# Editing a nanobody against an alphaproteobacterial metal-binding protein

The target, a metal-binding protein from Alphaproteobacteria: MMSKRTTFLAGALALLSTTAMAAETVEMFSTSGCGCCIGWMKHLEEAGFEVSNENLAMADLYAKKTGAGLKPGQTSCHTGFVGGYVVEGHVPAAEVKRLLTEKPNAIGLAVPDMPAGSPGMGTSDEPYEVLLVARDGTSTVFARYPK

The starting nanobody: QVQLQESGGGLVQAGGSLRLSCAASGNIPILIAMGWYRQAPGKERELVASIGMFGYEKYADSVKGRFTISRDNAKNTVYLQMNSLKPEDTAVYYCAAIDNYGGGGNLGNSKLVNYWGQGTQVTVSS

Co-folded model of the target and the binder:
């Protein structure tokens, strides 16, 4: 009696590790009633971020900005924090994602002022820059808009 | 509901200085930007300088190094220190402000300005 050789083909089950990345949370600080700040928050939420918003008095929001290392020429109406970076003002969600992917040795990004056409500021062809803010407070261009 | 009142205009010799002030009054919301436009005869109104509530300053190229904008948030007042004045600076100067509610915080677009002053004449004689 010859025993049948049962060849078990062990199918290699490739475990596709879908690492569900937790939604990145942006902590946004703004003054009460800031309409453009809410517009920016919605822009980030549509891009897959979770956004928390805390309203501060003007002096306390100013202290957040200076405590993060921002200079007056880099300031806007609101201040965000994400992944250990400051995100000052109306920064496009694509640049926030790029920041978190590249992880530069910097304090974060800034869009100074509230440029027309930046996220939360309506539509415009007016050019604006996203700045990379170095730890010494200097800045360089991270991205130019519109694309 | 917000009134902007300019002061400090007048006649000055070339090379002289003036300090403009603009005080907001009424039921004043948070003014996220304040600044100055000017209009010379036969010309379009142009942005001269703006300042955000956290200190971002912007200047027209023609006034950089000569004019300094500043702001007192407690008094809801914006100032324009104008030094080394030239005859080309002769214009009506208008105070401008943008509030927190409208979502349009860029003073560089005159269509988005919420509040205008009445204007103050600056005349620089040669």
């Amino acid at each position: 009696m010859m025993s049948k050789r049962t060849t078990f083909l062990a199918g290699a089950l490739a475990l596709l590790s879908t690492t569900a990345m937790a939604a990145e949370t942006v902590e946004m600080f703004s003054t009460s009633g800031c309409g453009c700040c809410i517009g920016w928050m919605k822009h980030l939420e549509e891009a897959g971020f979770e956004v928390s918003n805390e309203n501060l008095a003007m002096a306390d929001l100013y202290a957040k900005k200076t405590g993060a290392g921002l200079k007056p020429g880099q300031t806007s109406c609101h201040t965000g924090f994400v992944g250990g970076y400051v995100v000052e003002g109306h920064v496009p969600a694509a640049e926030v994602k790029r920041l978190l992917t590249e992880k530069p040795n910097a304090i974060g990004l800034a869009v100074p002022d509230m440029p027309a056409g930046s996220p939360g500021m309506g539509t415009s062809d007016e050019p604006y820059e996203v700045l990379l803010v170095a730890r010494d407070g200097t800045s360089t261009v991270f991205a130019r808009y519109p694309k | 509901q917000v009134q902007l009142q300019e002061s400090g205009g007048g006649l000055v010799q070339a090379g002289g200085s003036l300090r403009l002030s603009c005080a907001a009054s009424g039921n004043i919301p948070i003014l996220i930007a304040m600044g100055w436009y000017r209009q010379a005869p036969g010309k379009e109104r142009e942005l001269v300088a703006s300042i955000g509530m956290f200190g971002y300053e912007k200047y027209a190229d023609s006034v950089k190094g000569r004019f300094t904008i500043s702001r007192d948030n407690a008094k809801n007042t914006v100032y324009l220190q104008m030094n080394s004045l030239k005859p080309e600076d002769t214009a009506v100067y208008y105070c401008a402000a943008i509030d927190n509610y409208g979502g349009g915080g860029n003073l560089g677009n005159s269509k988005l300005v919420n509040y205008w002053g009445q204007g103050t004449q600056v005349t620089v004689s040669s």

Numbering is sequential along each chain, not by an antibody scheme. All structures and outcomes here are computed, and none has experimental support.

The site combines a target loop running from Thr31 into Gly35 and Cys36, a helical face bearing Met58, Leu61, Tyr62 and Lys65, and loops around Pro72–Cys77 and Pro112–Glu126. The binder's CDR2 reaches the helix and neighbouring loops through Phe54 and Tyr56, while CDR3 meets the first loop through Asn100 and Tyr101. Each step edits the working design, the best so far, and is judged against it.

## 1. Phe54→Pro + Tyr56→Phe + Gly103→Trp + Gly105→Pro

If these edits are introduced, predicted binding weakens greatly. Binder Phe54 had nestled among target Met58, Leu61, Tyr62, Lys65, Thr75 and Cys77, a patch that proline is probably too small to cover. Position 56 loses its hydroxyl, and the CDR3 glycines give way to bulk and rigidity. The variant cannot be placed reliably, so its contacts cannot single out a cause.

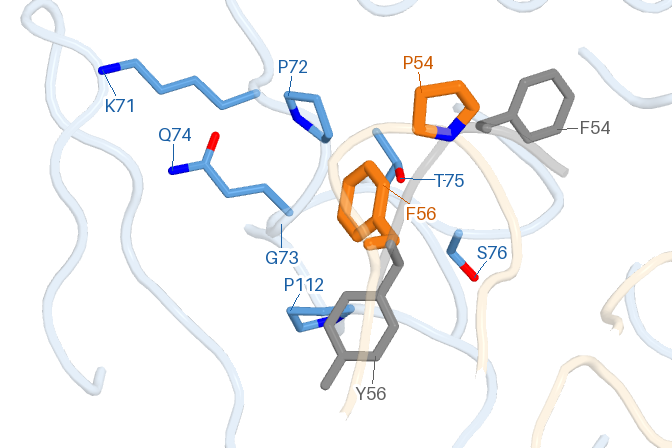
Tyr56→Phe and Phe54→Pro overlaid on the earlier pose near target Pro72, Thr75 and Pro112, with old side chains gray, new ones orange and target residues blue. In every panel, a dashed line is a polar contact in that particular model; the text goes by what most predictions agree on, which may be fewer bonds.

## 2. Phe54→Tyr + Tyr56→Arg + Asn100→Ser + Gly103→Thr

As far as predicted binding goes, this set is strongly detrimental. Binder Asn100 had hydrogen-bonded to target Thr31 and the backbone of Ser32, which the shorter serine may not reach. Both CDR2 rings change too, including Tyr56, which had rested against target Gly73, Pro112 and Asp113. No dependable complex emerges.

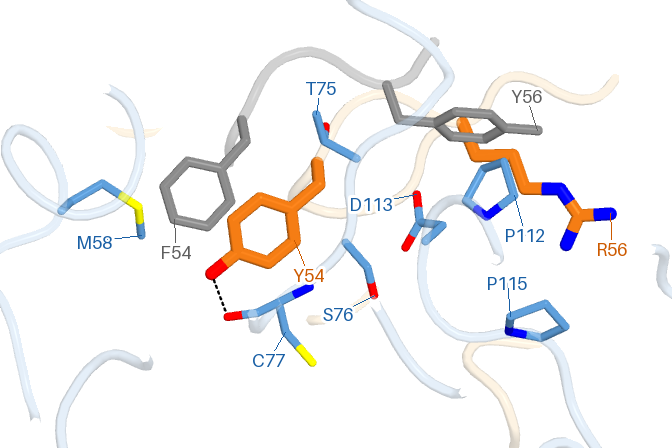
Phe54→Tyr and Tyr56→Arg near target Met58, Thr75 and Asp113.

## 3. Met53→Pro + Gly105→Asn + Asn106→Thr

The predicted binding outlook is strongly negative. Binder Met53 had leaned on target Met58, while positions 105 and 106 only grazed the loop around target Met114. Proline could distort CDR2 right beside Phe54, but with the docking uncertain, that remains a guess.

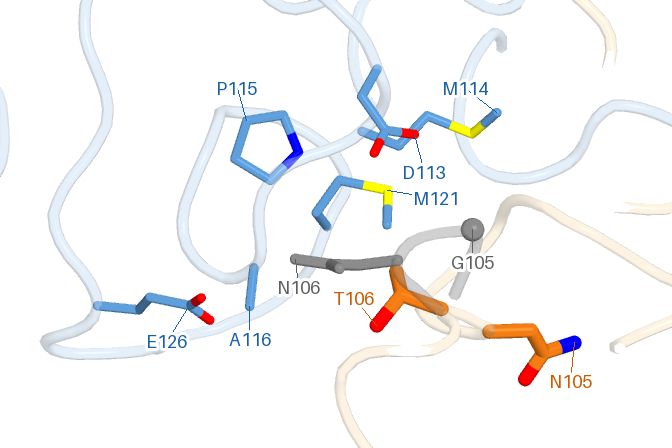
Asn106→Thr and Gly105→Asn near target Met114, Ala116 and Met121.

## 4. Gly55→Asn + Tyr56→Phe + Asn100→Thr + Asn106→Gly

With these edits, binding is expected to weaken sharply. Binder Gly55 had lain close to target Pro72 and Thr75, where a side chain may be awkward, and threonine removes the Asn100 amide that reached target Thr31. No trustworthy pose is available to test either idea.

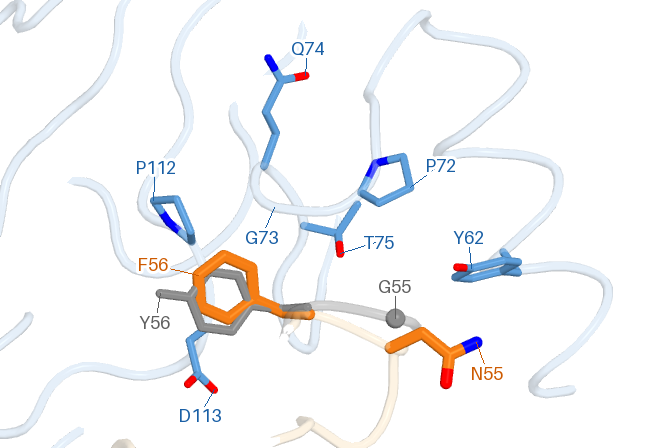
Tyr56→Phe and Gly55→Asn near target Pro72, Gly73 and Thr75.

## 5. Ile30→Leu + Met53→Arg + Tyr101→His + Asn106→Pro

For modelled binding, this combination is highly detrimental. Binder Ile30, Met53 and Tyr101 had rested on target Thr31, Met58 and Gly33, respectively. Arginine brings charge to a nonpolar contact, histidine offers a smaller ring, and proline constrains CDR3. Any could matter, as the variant finds no convincing position.

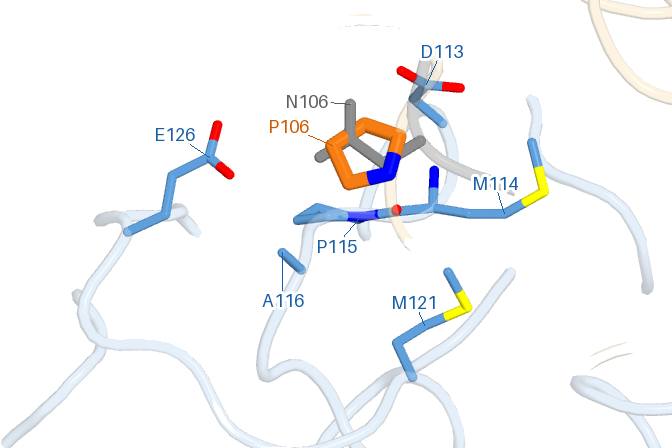
Asn106→Pro overlaid on the earlier pose near target Met114, Pro115 and Ala116.

## 6. Phe54→Tyr + Asn100→Ile + Gly104→Asn

The computed outlook for binding is negative. The nanobody docks differently: its Tyr54 keeps target Thr75 and Cys77 and gains Ser76 and a backbone hydrogen bond with Met114, but leaves the helix. Binder Ile100 abandons the target's Thr31–Gly35 stretch for Met58, Ala59 and Tyr62, and Asn104 finds no lasting partner. The new contacts apparently do not repay those lost, and the starting nanobody remains the working design.

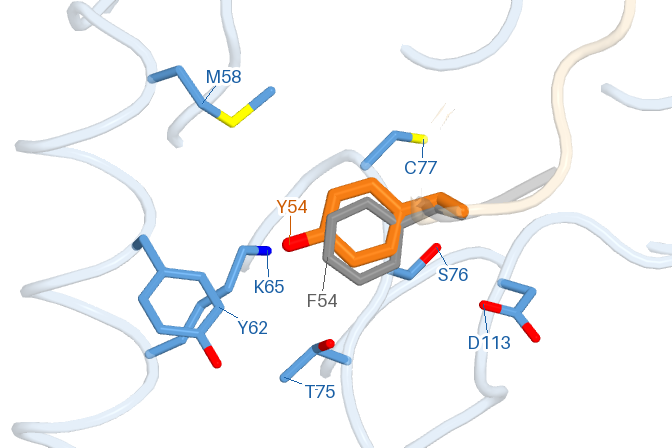
Phe54→Tyr near target Thr75, Ser76 and Cys77, with the old binder overlaid on the new pose.

## 7. Tyr56→Ser + Asn100→Val + Gly102→Ser + Gly103→Leu

If these edits are made, predicted binding improves. Binder Val100 gives up the hydrogen bonds to target Thr31 and Ser32 but keeps the contact with Cys34 and the backbone bond with Gly35. Binder Ser102 adds a backbone bond with target Cys36, and Leu103 covers Gly35. A glycine leaves the target's main chain exposed, which plausibly suits this close approach.

In CDR2, Ser56 hydrogen-bonds to target Asp113 instead of Pro72, and the shifted pose draws binder Met53 and Phe54 off target Met58. No edit can be credited alone, and all four are carried forward.

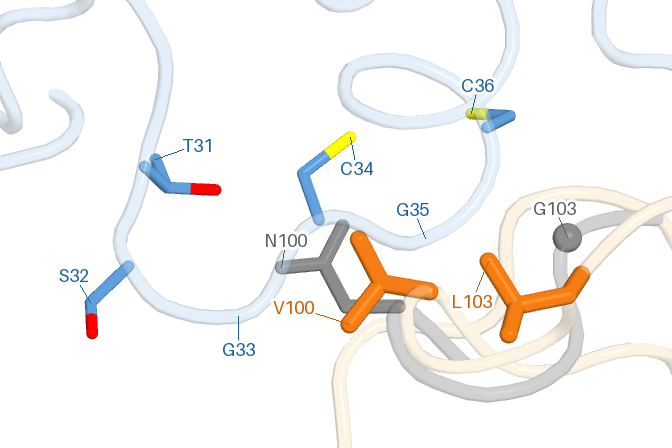
Asn100→Val and Gly103→Leu beside target Thr31–Cys36.

## 8. Ile32→Met + Ser102→Asn + Leu103→Ile + Asn106→Asp

As far as computed binding goes, these edits are severely detrimental. In the working design, binder Asn106 touches target Ala116 and hydrogen-bonds to the backbone of Met121 and Thr123. Aspartate cannot donate such bonds from its side chain, which may matter. The binder's contacts with target Met114, Cys36 and Gly35 are edited too, and no reliable pose separates the effects.

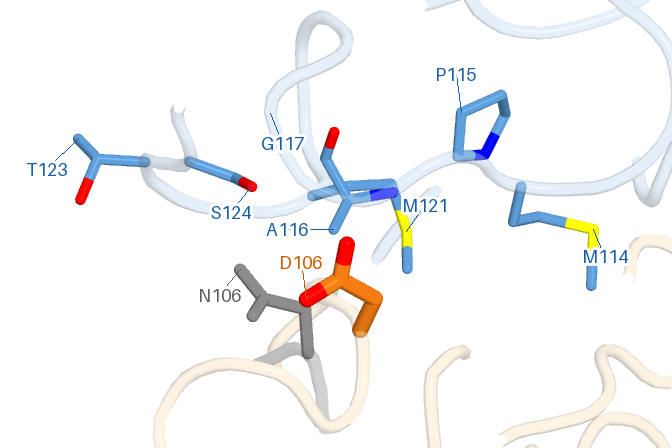
Asn106→Asp overlaid on the earlier pose near target Ala116, Met121 and Thr123.

## 9. Ser56→Tyr + Gly104→Arg + Gly105→Pro

The predicted binding outlook is positive. Binder Tyr56 regains its backbone bond with target Pro72 and its seat against Gly73, Pro112 and Asp113. Binder Arg104 trades a backbone bond with target Gly122 for contact with Met121, while Pro105 fits against Cys36, Met114 and Met121. Proline's compact, nonpolar ring seems suited to these sulfur-containing side chains, although it also appeared, with different partners, in step 1.

The pose shifts, bringing binder Ile30 onto target Thr31 and Met58, and Ile32 onto Cys77. This becomes the working design.

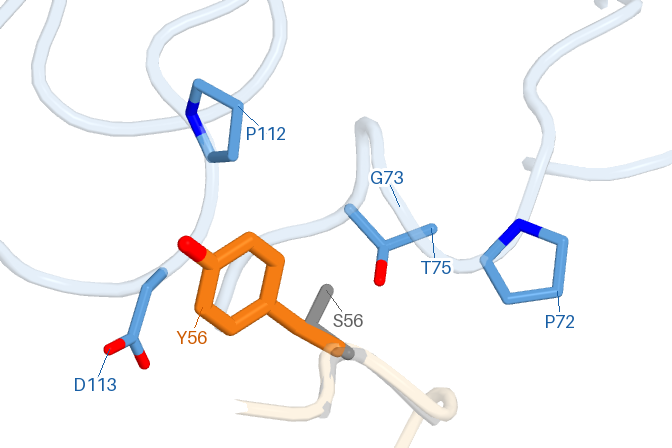
Ser56→Tyr near target Pro72, Gly73, Pro112 and Asp113, with the old binder overlaid on the new pose.

## 10. Tyr56→Arg + Val100→Leu + Leu103→Tyr

If this set is introduced, binding is predicted to weaken. Binder Arg56 forms a salt bridge with target Glu126 and contacts Asp113, Pro115 and Pro127, but leaves Pro72 and Gly73. Binder Leu100 loses target Gly33, while Tyr103 extends to Gly39. As the pose moves, the CDR1 contacts just gained disappear. A new salt bridge apparently need not outweigh lost packing, and the edits are dropped.

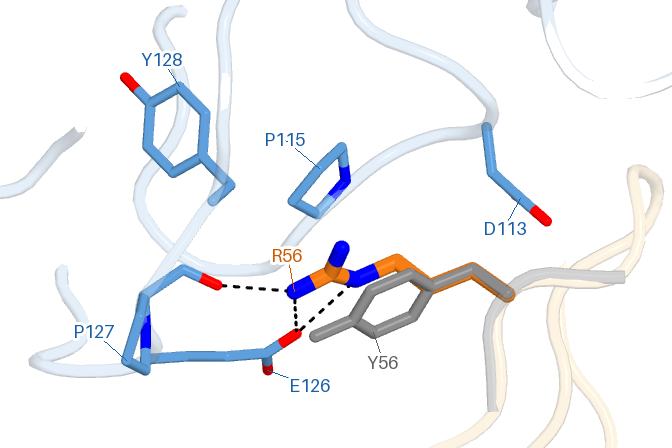
Tyr56→Arg near target Asp113, Pro115 and Glu126, with the old binder overlaid on the new pose.

## 11. Tyr56→Leu + Val100→Met + Tyr101→Ser + Pro105→Leu

For predicted binding, the combination is strongly detrimental. It strips the binder's aromatic rings from target Gly73 and Gly33, lengthens the side chain over Cys34, and removes the rigid proline beside Met114 and Met121. Poorer shape matching is plausible, but the docking is too uncertain to confirm it.

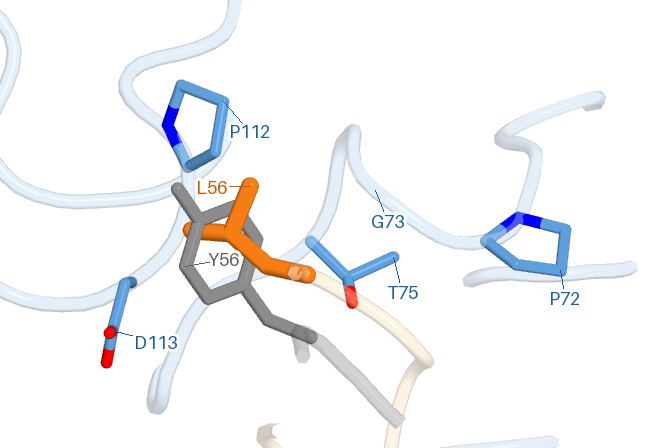
Tyr56→Leu near target Pro72, Gly73 and Pro112.

## 12. Ala33→Asn + Gly52→Ile + Gly108→Asn + Leu112→His

The modelled outlook for binding is positive. None of these binder positions had a steady partner. Now Ile52 lies against target Ser76, Asp113 and Met114, probably filling space that glycine left empty, and Asn108 hydrogen-bonds to target Glu126. Binder Asn33 only brushes the target, and His112 makes no lasting contact.

Elsewhere, binder Lys58 gains a salt bridge with target Asp113, while Tyr56 and Arg104 add hydrogen bonds involving target Thr75 and Met121, respectively. All four edits enter the working design, their separate contributions unknown.

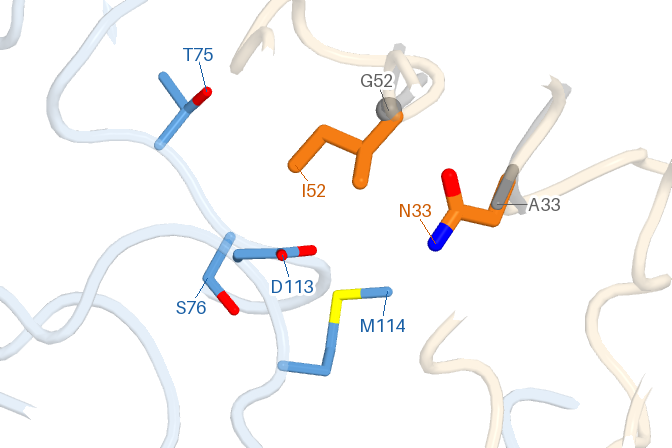
Gly52→Ile and Ala33→Asn near target Ser76, Asp113 and Met114.

## 13. Ile28→Val + Ile52→Ser + Tyr56→Ser + Leu103→Ser

With these edits, predicted binding weakens greatly. Binder Ser52 and Ser103 merely skim surfaces that isoleucine and leucine covered. Ser56 keeps target Thr75 and Asp113 but loses Pro72, Gly73 and Pro112, and binder Lys58 switches from target Asp113 to Glu126. Position 28 stays out of contact. Since Ser56 was part of the gain in step 7, the combined loss of packing is a likelier explanation than that serine alone.

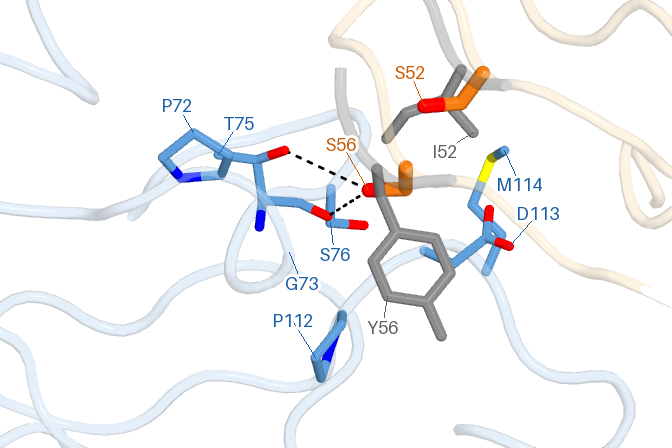
Tyr56→Ser and Ile52→Ser near target Thr75, Asp113 and Met114.

## 14. Lys58→His + Arg104→Tyr + Pro105→Trp

As far as expected binding goes, this set is highly detrimental. Histidine, usually uncharged, is a poor substitute in binder Lys58's salt bridge with target Asp113. Large rings may also crowd target Met121, where Arg104 and Pro105 had fitted. Both readings are tentative, because no credible complex results.

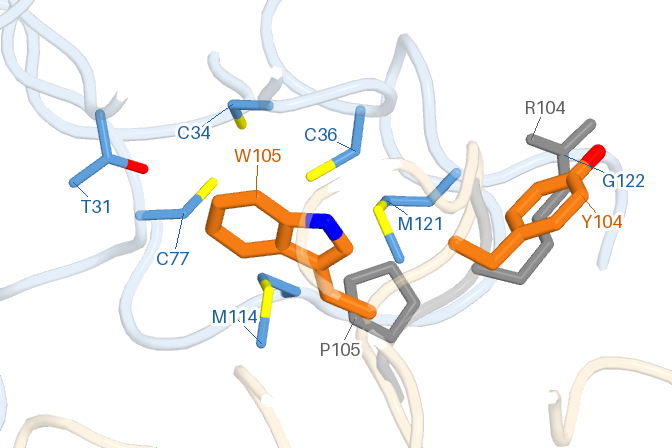
Pro105→Trp and Arg104→Tyr near target Cys36, Met114 and Met121.

## 15. Phe54→His + Gly55→Asp + Leu103→Asp + Arg104→Glu

The predicted binding outlook is strongly negative. A more polar ring replaces binder Phe54 against the target helix, and acids appear beside target Pro72, Gly35 and Met121. Burying charges without partners is costly and could explain the result, though the variant cannot be positioned with confidence.

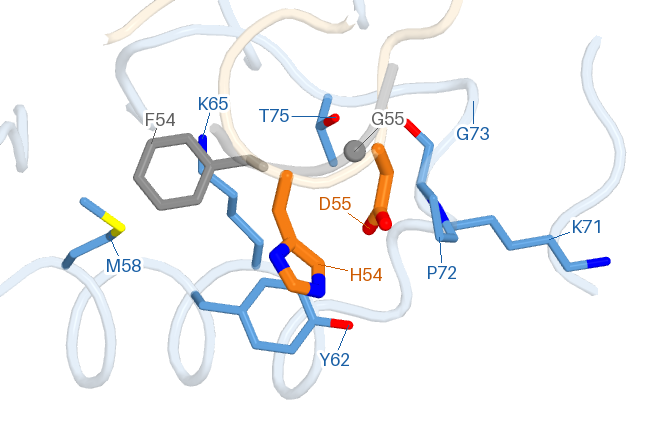
Phe54→His and Gly55→Asp overlaid on the earlier pose near target Tyr62, Lys65 and Pro72.

## What this target wants from a binder

The best design comes from step 12, with a confidently modelled interface and far better predicted binding than the start: QVQLQESGGGLVQAGGSLRLSCAASGNIPILINMGWYRQAPGKERELVASIIMFGYEKYADSVKGRFTISRDNAKNTVYLQMNSLKPEDTAVYYCAAIDVYSLRPNLNNSKHVNYWGQGTQVTVSS

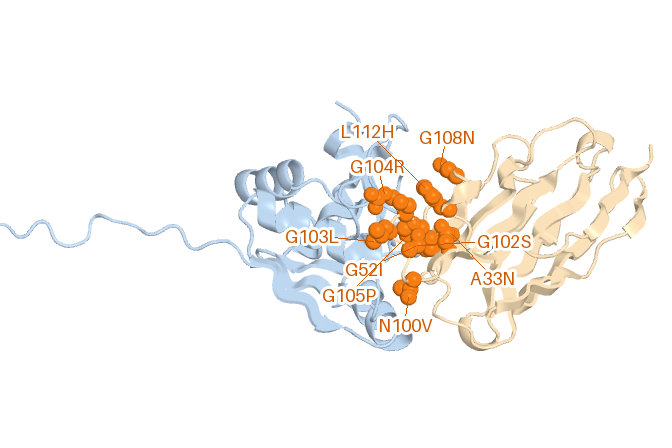
The final complex, with the target pale blue, the binder pale orange and side chains that differ from the start shown as orange spheres.

Because edits always came in groups, preferences at single positions are inferences. In the binder's CDR2, the predictions favor Phe54 against the target helix, Tyr56 across target Gly73 and Pro112, and a branched hydrophobe at 52 against target Met114. A positive charge at binder position 58 complements target Asp113. In CDR1, Ile30 and Ile32 add nonpolar contact with target Met58, Cys77 and Met114.

In CDR3, they favor backbone pairing with target Gly35 and Cys36 through compact Val100 and Ser102, with Tyr101 and Leu103 covering the target's glycines. Binder Arg104 and Pro105 fit around target Met121, while asparagines at 106 and 108 supply hydrogen bonds to the target's Met114 backbone and Glu126.

The predictions argue against replacing binder Phe54, shrinking several packing residues together, putting large rings or acids into the tip of CDR3, and trading established packing for a new salt bridge.